Researcher: The target is the bacterial protein Phenylacetic acid degradation b, with this sequence: MNKPNDTKIYEVFARFKYDEPLHHVGTVTAPDDELAKVYAFNTYNEWQWIEMIAVPRAAVVRVIDPA

The binder is a nanobody, numbered sequentially rather than by an antibody scheme, and it starts as: QVQLVESGGGLVQAGGTLKLSCAASGSISRIQIAAWYRQAPGKQRELVASIFSSGFIYYADSVKGRFTISKDNAENTLYLRMNSLKPEDTAVYYCKAKAVEDDYGYNYWGQGTQVTVSS

Co-folded model of the target and the binder:
């Protein structure tokens, strides 16, 4: 399924409280979504987050590009 | 090997200000999280503030608005400026760095510096 060099970058977001937005905390590199979940948790689970998501960078649509 | 050394602790009266420093020495890898923890006598160690590799900063509710975490990448130094200190801030303060080396995260801790706030 995955080839040796098809790892992907995921942007990781988390929040601590229901009344705050998800905040970008960093990235992880993983070959698939299941490992991305593991790596994101292991790397960024510092606070007792109520929600953490990992978004494949390839799925991001850039609306305004910086100059 | 990364070694972290805290300094700047001491005795201060309530309402006072202290600035803690955490100097990193040795081979420094990419730091994903830099943080301050504290442990008061008879209590569990608690997270006070953190800076993530994204630049996002988060504070415990008990210190928000009074404490400021910052870093100086050129000096490999993490800071905690503590204003409006209260007796309940009395604790040993530890710095922590989580670094990625060879795709694995490693946790590094300092030995701690005592902060005592008298009423």
């Amino acid at each position: 399924m995955n080839k040796p060099n098809d790892t992907k970058i995921y942007e990781v977001f988390a929040r601590f409280k229901y009344d705050e937005p998800l905040h970008h905390v960093g990235t992880v590199t993983a070959p698939d979504d299941e490992l991305a979940k593991v790596y994101a948790f292991n790397t960024y689970n510092e606070w007792q987050w109520i929600e953490m998501i990992a978004v494949p960078r390839a799925a991001v649509v850039r609306v305004i590009d910086p100059a | 090997q990364v070694q972290l050394v805290e300094s700047g602790g001491g005795l201060v009266q309530a309402g006072g200000t202290l600035k803690l420093s955490c100097a990193a020495s040795g081979s420094i890898s990419r730091i994903q999280i830099a943080a301050w923890y504290r442990q008061a006598p008879g209590k569990q160690r608690e997270l006070v503030a953190s800076i993530f590799s994204s630049g996002f900063i988060y504070y415990a509710d008990s210190v928000k608005g009074r404490f400021t975490i910052s870093k100086d990448n050129a000096e490999n130094t993490l800071y905690l400026r503590m204003n409006s200190l209260k007796p309940e801030d009395t604790a040993v303060y530890y710095c922590k760095a989580k670094a990625v080396e060879d795709d694995y995260g490693y946790n590094y801790w300092g030995q701690g510096t005592q902060v005592t706030v008298s009423s």

Where does it sit?

Modeller: Every structure and outcome here is a computational estimate, not a measurement. The site spans a target strand around His23 to Val25, a helix carrying Asn42 to Tyr44, and a loop with Glu46, Trp47 and Trp49. The binder's CDR1 and CDR3 meet the helix, CDR2 lies across strand and loop, and framework residues also reach the loop.

Researcher: Each trial builds on the best design so far, the reference. Rate Gln32Asn in CDR1: helps, hurts, or neutral?

Modeller: It is predicted to help, and becomes the reference. Asn32 keeps glutamine's contact with target Thr43 and hydrogen bond to target Tyr44, and also rests against that tyrosine. The added packing may outweigh binder Lys98 losing its hydrogen bond to the target's Thr43 backbone.

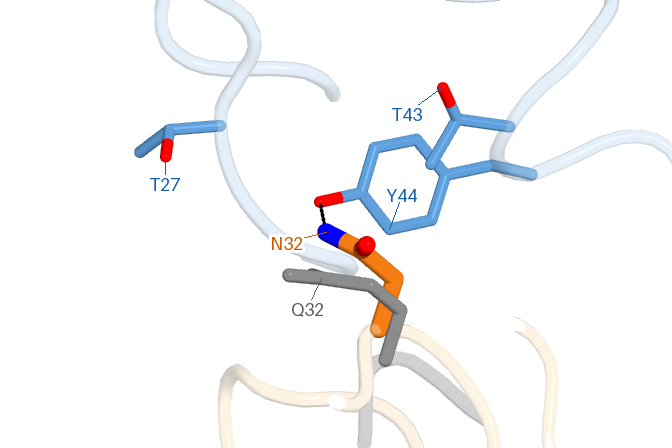
Gln32Asn, with the old side chain gray, the new one orange, and target Thr27, Thr43 and Tyr44 blue. Here and below, any dashes link polar atoms that lie close in one sampled model; the text follows the consensus of the predictions, so the two can differ.

Researcher: How would you describe the impact of Ser50Met/Val100Thr on binding?

Modeller: Negative, by prediction. In CDR2, Ser50 lies against target Trp47 and hydrogen-bonds to it, whereas methionine meets target Phe16 and Glu46 instead. Binder Phe52 and Tyr58 also lose that tryptophan, while Thr100 in CDR3 only grazes target Thr43. Disruption around the tryptophan is a plausible cause, though neither substitution is isolated.

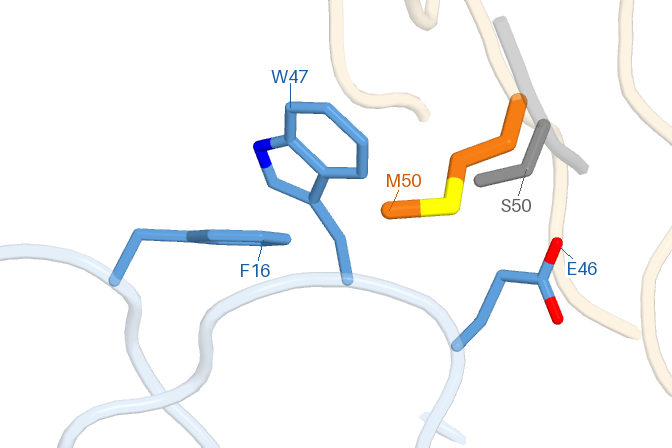
Ser50Met beside target Phe16, Glu46 and Trp47.

Researcher: Does Ser53Thr/Val100Thr compromise recognition of the target?

Modeller: Yes, predicted recognition suffers badly, and the binder cannot be placed reliably. In the reference, Ser53 in CDR2 skims target Val25, Gly26, Thr27 and Tyr44, and Val100 has no steady partner. Such light contacts do not explain so large a loss.

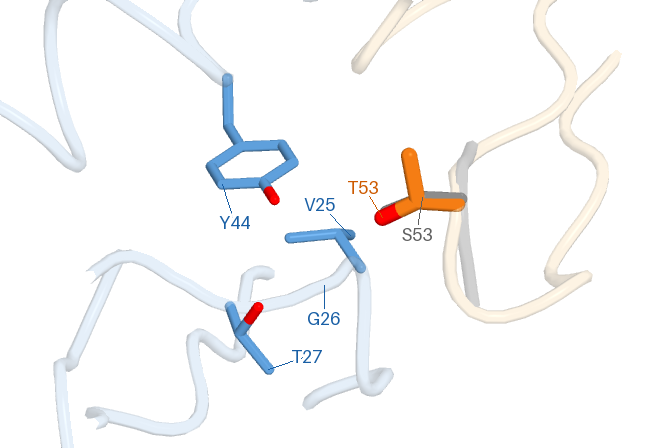
Ser53Thr near target Val25, Gly26, Thr27 and Tyr44.

Researcher: Does Ser50Tyr/Lys98Arg help, hurt, or make no difference?

Modeller: It is predicted to hurt greatly, leaving no dependable binding arrangement. Ser50 normally hydrogen-bonds to target Trp47, while Lys98 in CDR3 bonds to the target's Asn42 backbone and touches Thr43. Both replacements are bulkier, so either could crowd the interface.

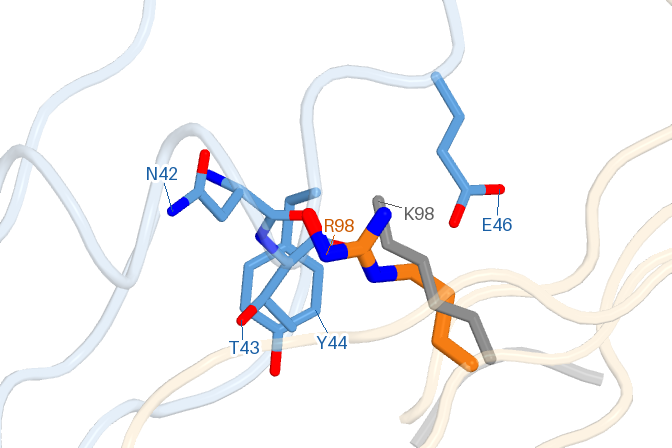
Lys98Arg with target Asn42, Thr43, Tyr44 and Glu46.

Researcher: What impact does Phe52Asp/Tyr59Lys, both in CDR2, have on binding?

Modeller: The expected impact is strongly negative, with no trustworthy placement. Phe52 sits among target Val25, Tyr44, Trp47 and Trp49, whereas Tyr59 merely brushes Trp47. Burying a carboxylate in that hydrophobic patch is probably costly, although the lysine may contribute.

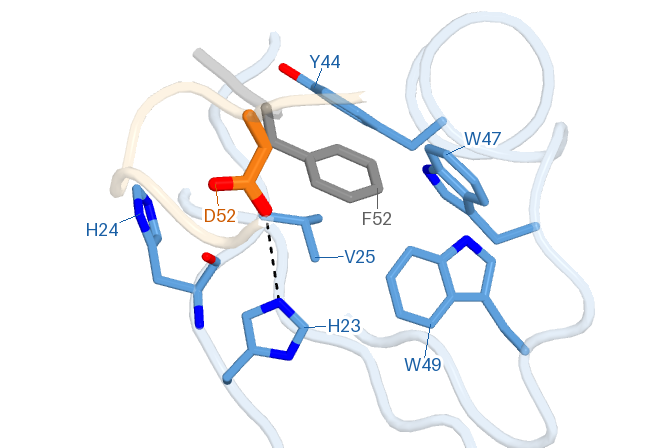
Phe52Asp among target Val25, Tyr44, Trp47 and Trp49.

Researcher: Is recognition compromised by Tyr58Gln/Gly105Tyr?

Modeller: No, predicted recognition improves, and both substitutions join the reference. Gln58 in CDR2 keeps tyrosine's contacts with target Phe16 and Trp47. In CDR3, where glycine has no lasting contact, Tyr105 lies against target Asn42 and Thr43, and binder Lys98 regains its bond to the Thr43 backbone. Covering more of the helix may be the benefit, but the two changes cannot be credited separately.

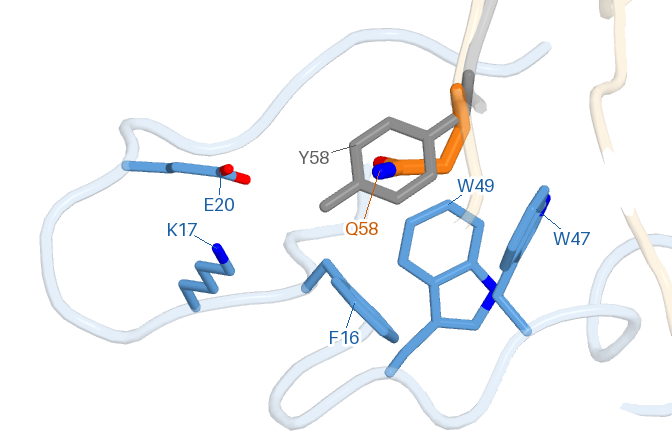
Tyr58Gln near target Phe16, Glu20 and Trp47.

Researcher: Rate Ile33Ala/Tyr59Pro: helps, hurts, or neutral?

Modeller: Hurts, according to the prediction. Ile33 in CDR1 leans on target Tyr44 and Glu46, while alanine scarcely reaches Glu46. Binder Lys98 loses its bond to the target's Thr43 backbone, and position 59 stays marginal. Lost packing could account for this, as could proline constraining the backbone.

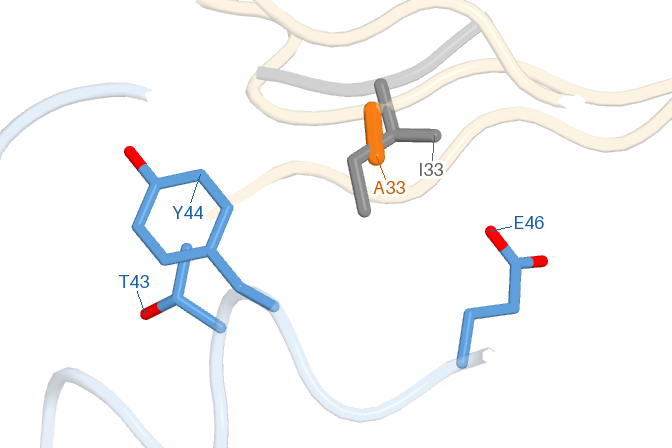
Ile33Ala beside target Thr43, Tyr44 and Glu46.

Researcher: How would you describe the effect of Phe56Asp in CDR2?

Modeller: Strongly negative for modelled binding. Aspartate stays against target His23 and even adds a hydrogen bond to it. However, binder Phe52 trades target Tyr44 for His23, and binder Ser54 loses a hydrogen bond to the target's Val25 backbone. A small charged residue here seems to unsettle its neighbours more than the new bond repays.

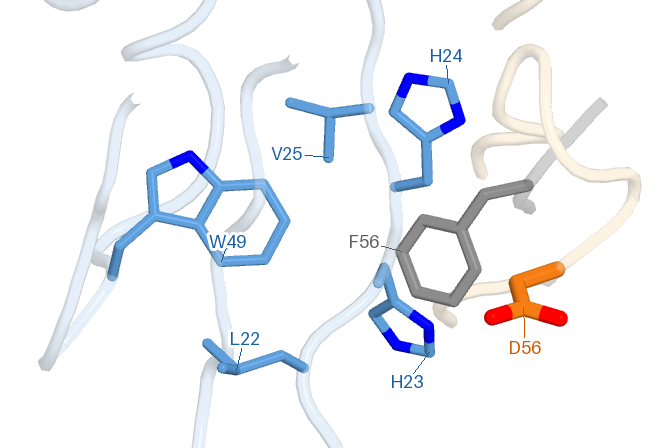
Phe56Asp with target His23, His24, Val25 and Trp49.

Researcher: Does Val100Ala/Asp102Tyr in CDR3 compromise recognition?

Modeller: No, computed recognition improves, and the pair is carried forward. Ala100 settles against target Thr43, which valine only grazes. Asp102 has no steady partner, but tyrosine reaches target Lys3, Pro4, Thr29 and Tyr39, and binder Asp103 now meets Tyr39 too. The broad ring plausibly extends the interface, while alanine may let the loop sit closer.

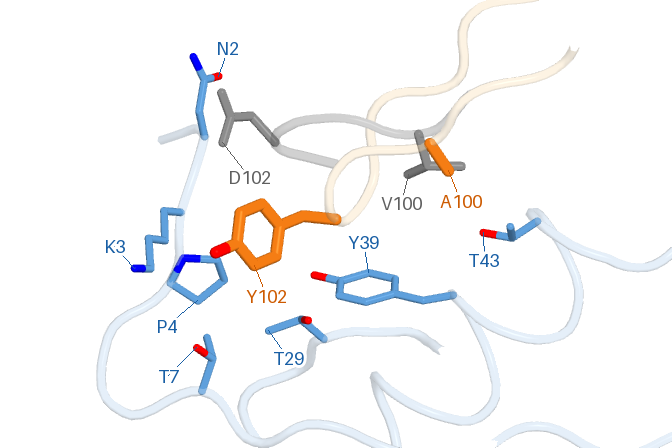
Val100Ala/Asp102Tyr, with the old binder laid onto the new pose, near target Lys3, Pro4, Thr29, Tyr39 and Thr43.

Researcher: Is Tyr102Asp/Tyr105Gly helpful, harmful, or neutral?

Modeller: Very harmful, as predicted. Neither restored residue holds a steady contact, so position 102 gives up its patch around target Tyr39, and position 105 gives up target Asn42 and Thr43. Binder Asn32 also loses its bond to target Tyr44, and Ala100 its packing with target Thr43. The tyrosines matter as a pair, though their shares are unknown.

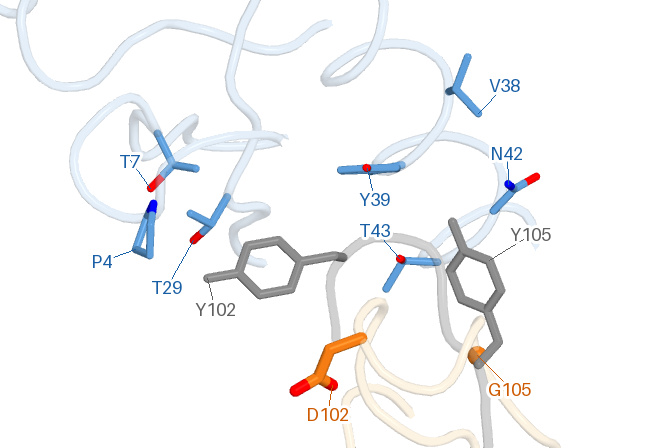
Tyr102Asp/Tyr105Gly near target Pro4, Thr29, Tyr39, Asn42 and Thr43.

Researcher: What is the impact of Ser54Phe/Tyr102Phe on binding?

Modeller: Negative, in the prediction. Ser54 in CDR2 hydrogen-bonds to the backbone of target His24 and Val25. Phenylalanine lies along target His24, Gly26 and Thr27 without those bonds. Phe102 keeps target Thr29 and Tyr39 but exchanges Lys3 and Pro4 for Thr7. The strand may prefer a polar partner, though the missing tyrosine hydroxyl could also count.

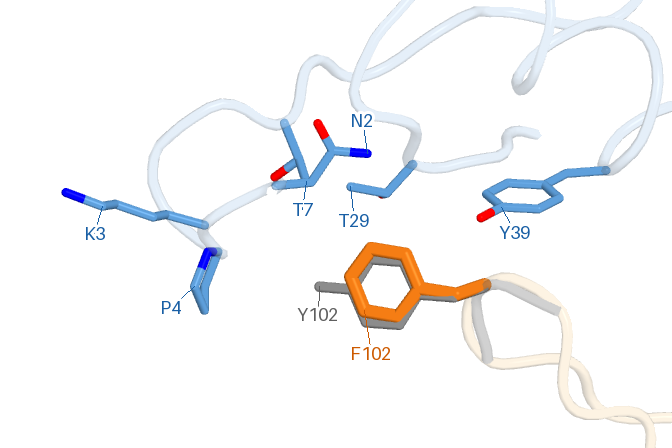
Tyr102Phe among target Lys3, Pro4, Thr7, Thr29 and Tyr39.

Researcher: Does Asn32Arg compromise recognition of the target?

Modeller: No, predicted recognition is about the same, and the reference keeps asparagine. Arginine still rests on target Thr43 and Tyr44 but lacks the hydrogen bond to Tyr44, suggesting that this bond is dispensable when the packing remains.

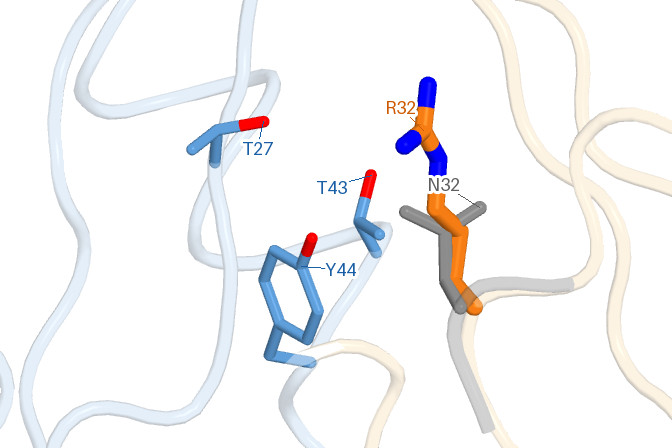
Asn32Arg beside target Thr27, Thr43 and Tyr44.

Researcher: Rate Ser50Val/Ser54Gln: helps, hurts, or neutral?

Modeller: It is predicted to hurt severely, and no reliable complex emerges. It removes both serine hydroxyls, one facing target Trp47 and the other the backbone of target His24 and Val25. These sites may need small hydrogen-bonding side chains, but either substitution could dominate.

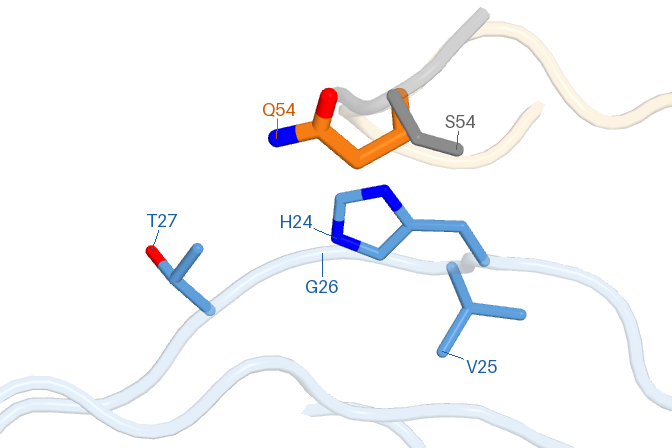
Ser54Gln along target His24, Val25, Gly26 and Thr27.

Researcher: How would you describe the impact of Phe56His?

Modeller: Negligible for computed binding, so phenylalanine stays. Histidine keeps target His23 but loses Trp49, which the reference's Phe56 also touches, and binder Gln58 picks up that contact. Compared with aspartate, this suggests that polarity is tolerable here in an aromatic ring.

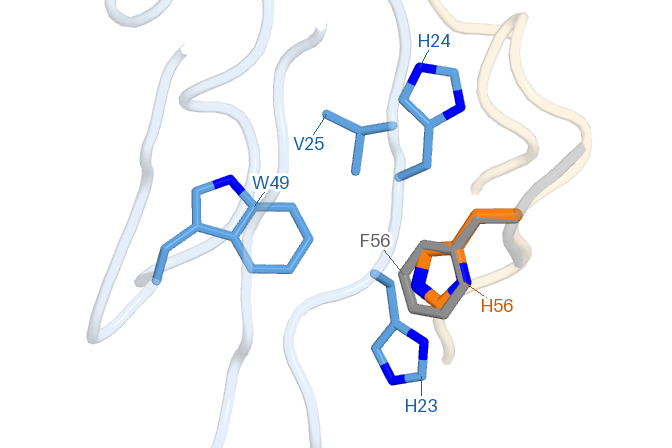
Phe56His with target His23, His24, Val25 and Trp49.

Researcher: Is recognition compromised by Asn32Phe/Tyr59Leu?

Modeller: Yes, modelled recognition declines. Phe32 touches target Thr43 and Tyr44 without the hydrogen bond, and Leu59, like tyrosine, only skims target Trp47. Arginine does without that bond, so the likelier cause lies in CDR3, where Ala100 loses target Thr43 and Tyr102 loses target Pro4 and Thr29. Which substitution drives this is unclear.

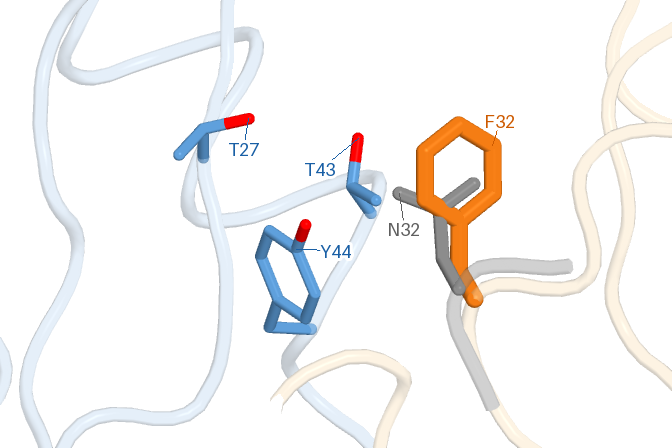
Asn32Phe near target Thr27, Thr43 and Tyr44.

Researcher: Does Ile33Thr/Tyr102Met help, hurt, or change nothing?

Modeller: It is expected to hurt a great deal. Threonine makes only glancing contact with target Thr43, Tyr44 and Glu46, where isoleucine fits against the latter two. Methionine retains just a faint touch on target Tyr39, and binder Lys98 loses its bond to the target's Thr43 backbone. Loosening two patches together probably explains the large drop.

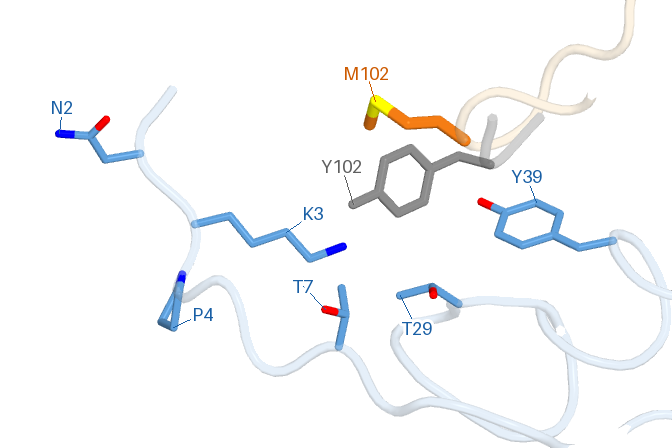
Tyr102Met among target Lys3, Pro4, Thr29 and Tyr39.

Researcher: What impact does Phe52Leu have on binding?

Modeller: A negative one, by prediction. Leucine keeps target Val25 and Trp49 but loses Tyr44 and Trp47. A new hydrogen bond from binder Ser53 to target Tyr44 and a contact from Tyr102 to target Thr7 do not compensate. Hydrophobicity alone seems insufficient, with the larger, flat ring better able to span these aromatic residues.

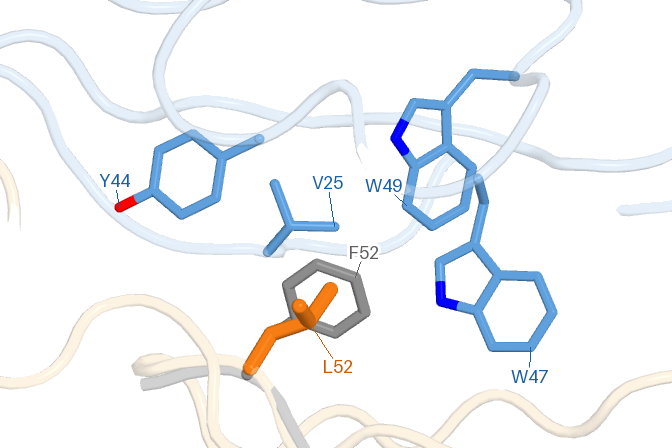
Phe52Leu among target Val25, Tyr44, Trp47 and Trp49.

Researcher: Does Phe56Met/Ala100Asn compromise recognition?

Modeller: Yes, predicted recognition is poorer. Methionine keeps target His23 and Trp49, Asn100 replaces packing against target Thr43 with a hydrogen bond, and binder Tyr102 adds target Thr7 and Pro31. These contacts offer no clear reason for the decline.

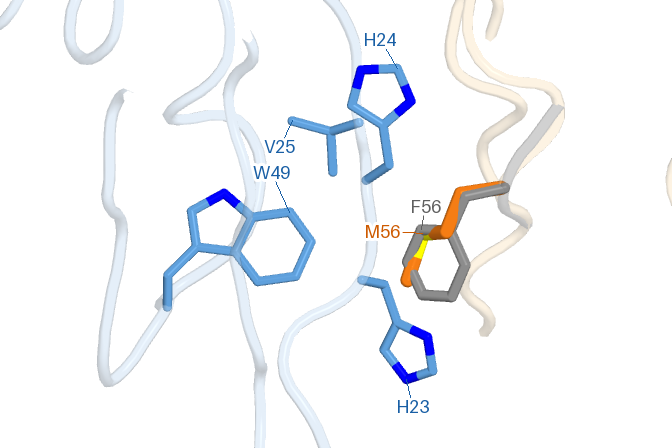
Phe56Met beside target His23, His24, Val25 and Trp49.

Researcher: Which design is best overall?

Modeller: The one carrying Gln32Asn/Tyr58Gln/Val100Ala/Asp102Tyr/Gly105Tyr. It is predicted to be far better than the start, with a confidently modelled interface. Its sequence is: QVQLVESGGGLVQAGGTLKLSCAASGSISRINIAAWYRQAPGKQRELVASIFSSGFIQYADSVKGRFTISKDNAENTLYLRMNSLKPEDTAVYYCKAKAAEYDYYYNYWGQGTQVTVSS

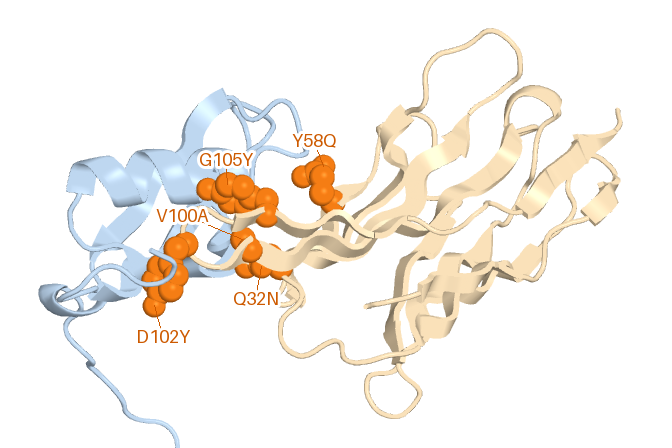
The whole final complex, with the target pale blue, the binder pale orange, and side chains that differ from the start as orange spheres.

Researcher: What does this target want from a binder?

Modeller: In CDR2, the predictions favor Phe52 in the target's aromatic cluster and a ring, phenylalanine or histidine, at 56 beside target His23. In CDR1, they favor asparagine or arginine at 32, against target Thr43 and Tyr44.

Paired substitutions give less direct support for small hydrogen-bonding serines at 50 and 54, isoleucine's bulk at 33, and a CDR3 with compact Ala100 and tyrosines at 102 and 105 covering the target helix and nearby surface. Glutamine suffices at 58. Binder Tyr37, Lys96 and Lys98 supply polar partners for target Glu46, and binder Asp61 pairs with target Lys17, though no trial isolates their worth.

The predictions argue against aspartate at 56 and losing the ring at 52. More tentatively, they disfavor enlarging the serines at 50, 53 and 54, trimming Ile33, or giving up the aromatic side chains at 102 and 105.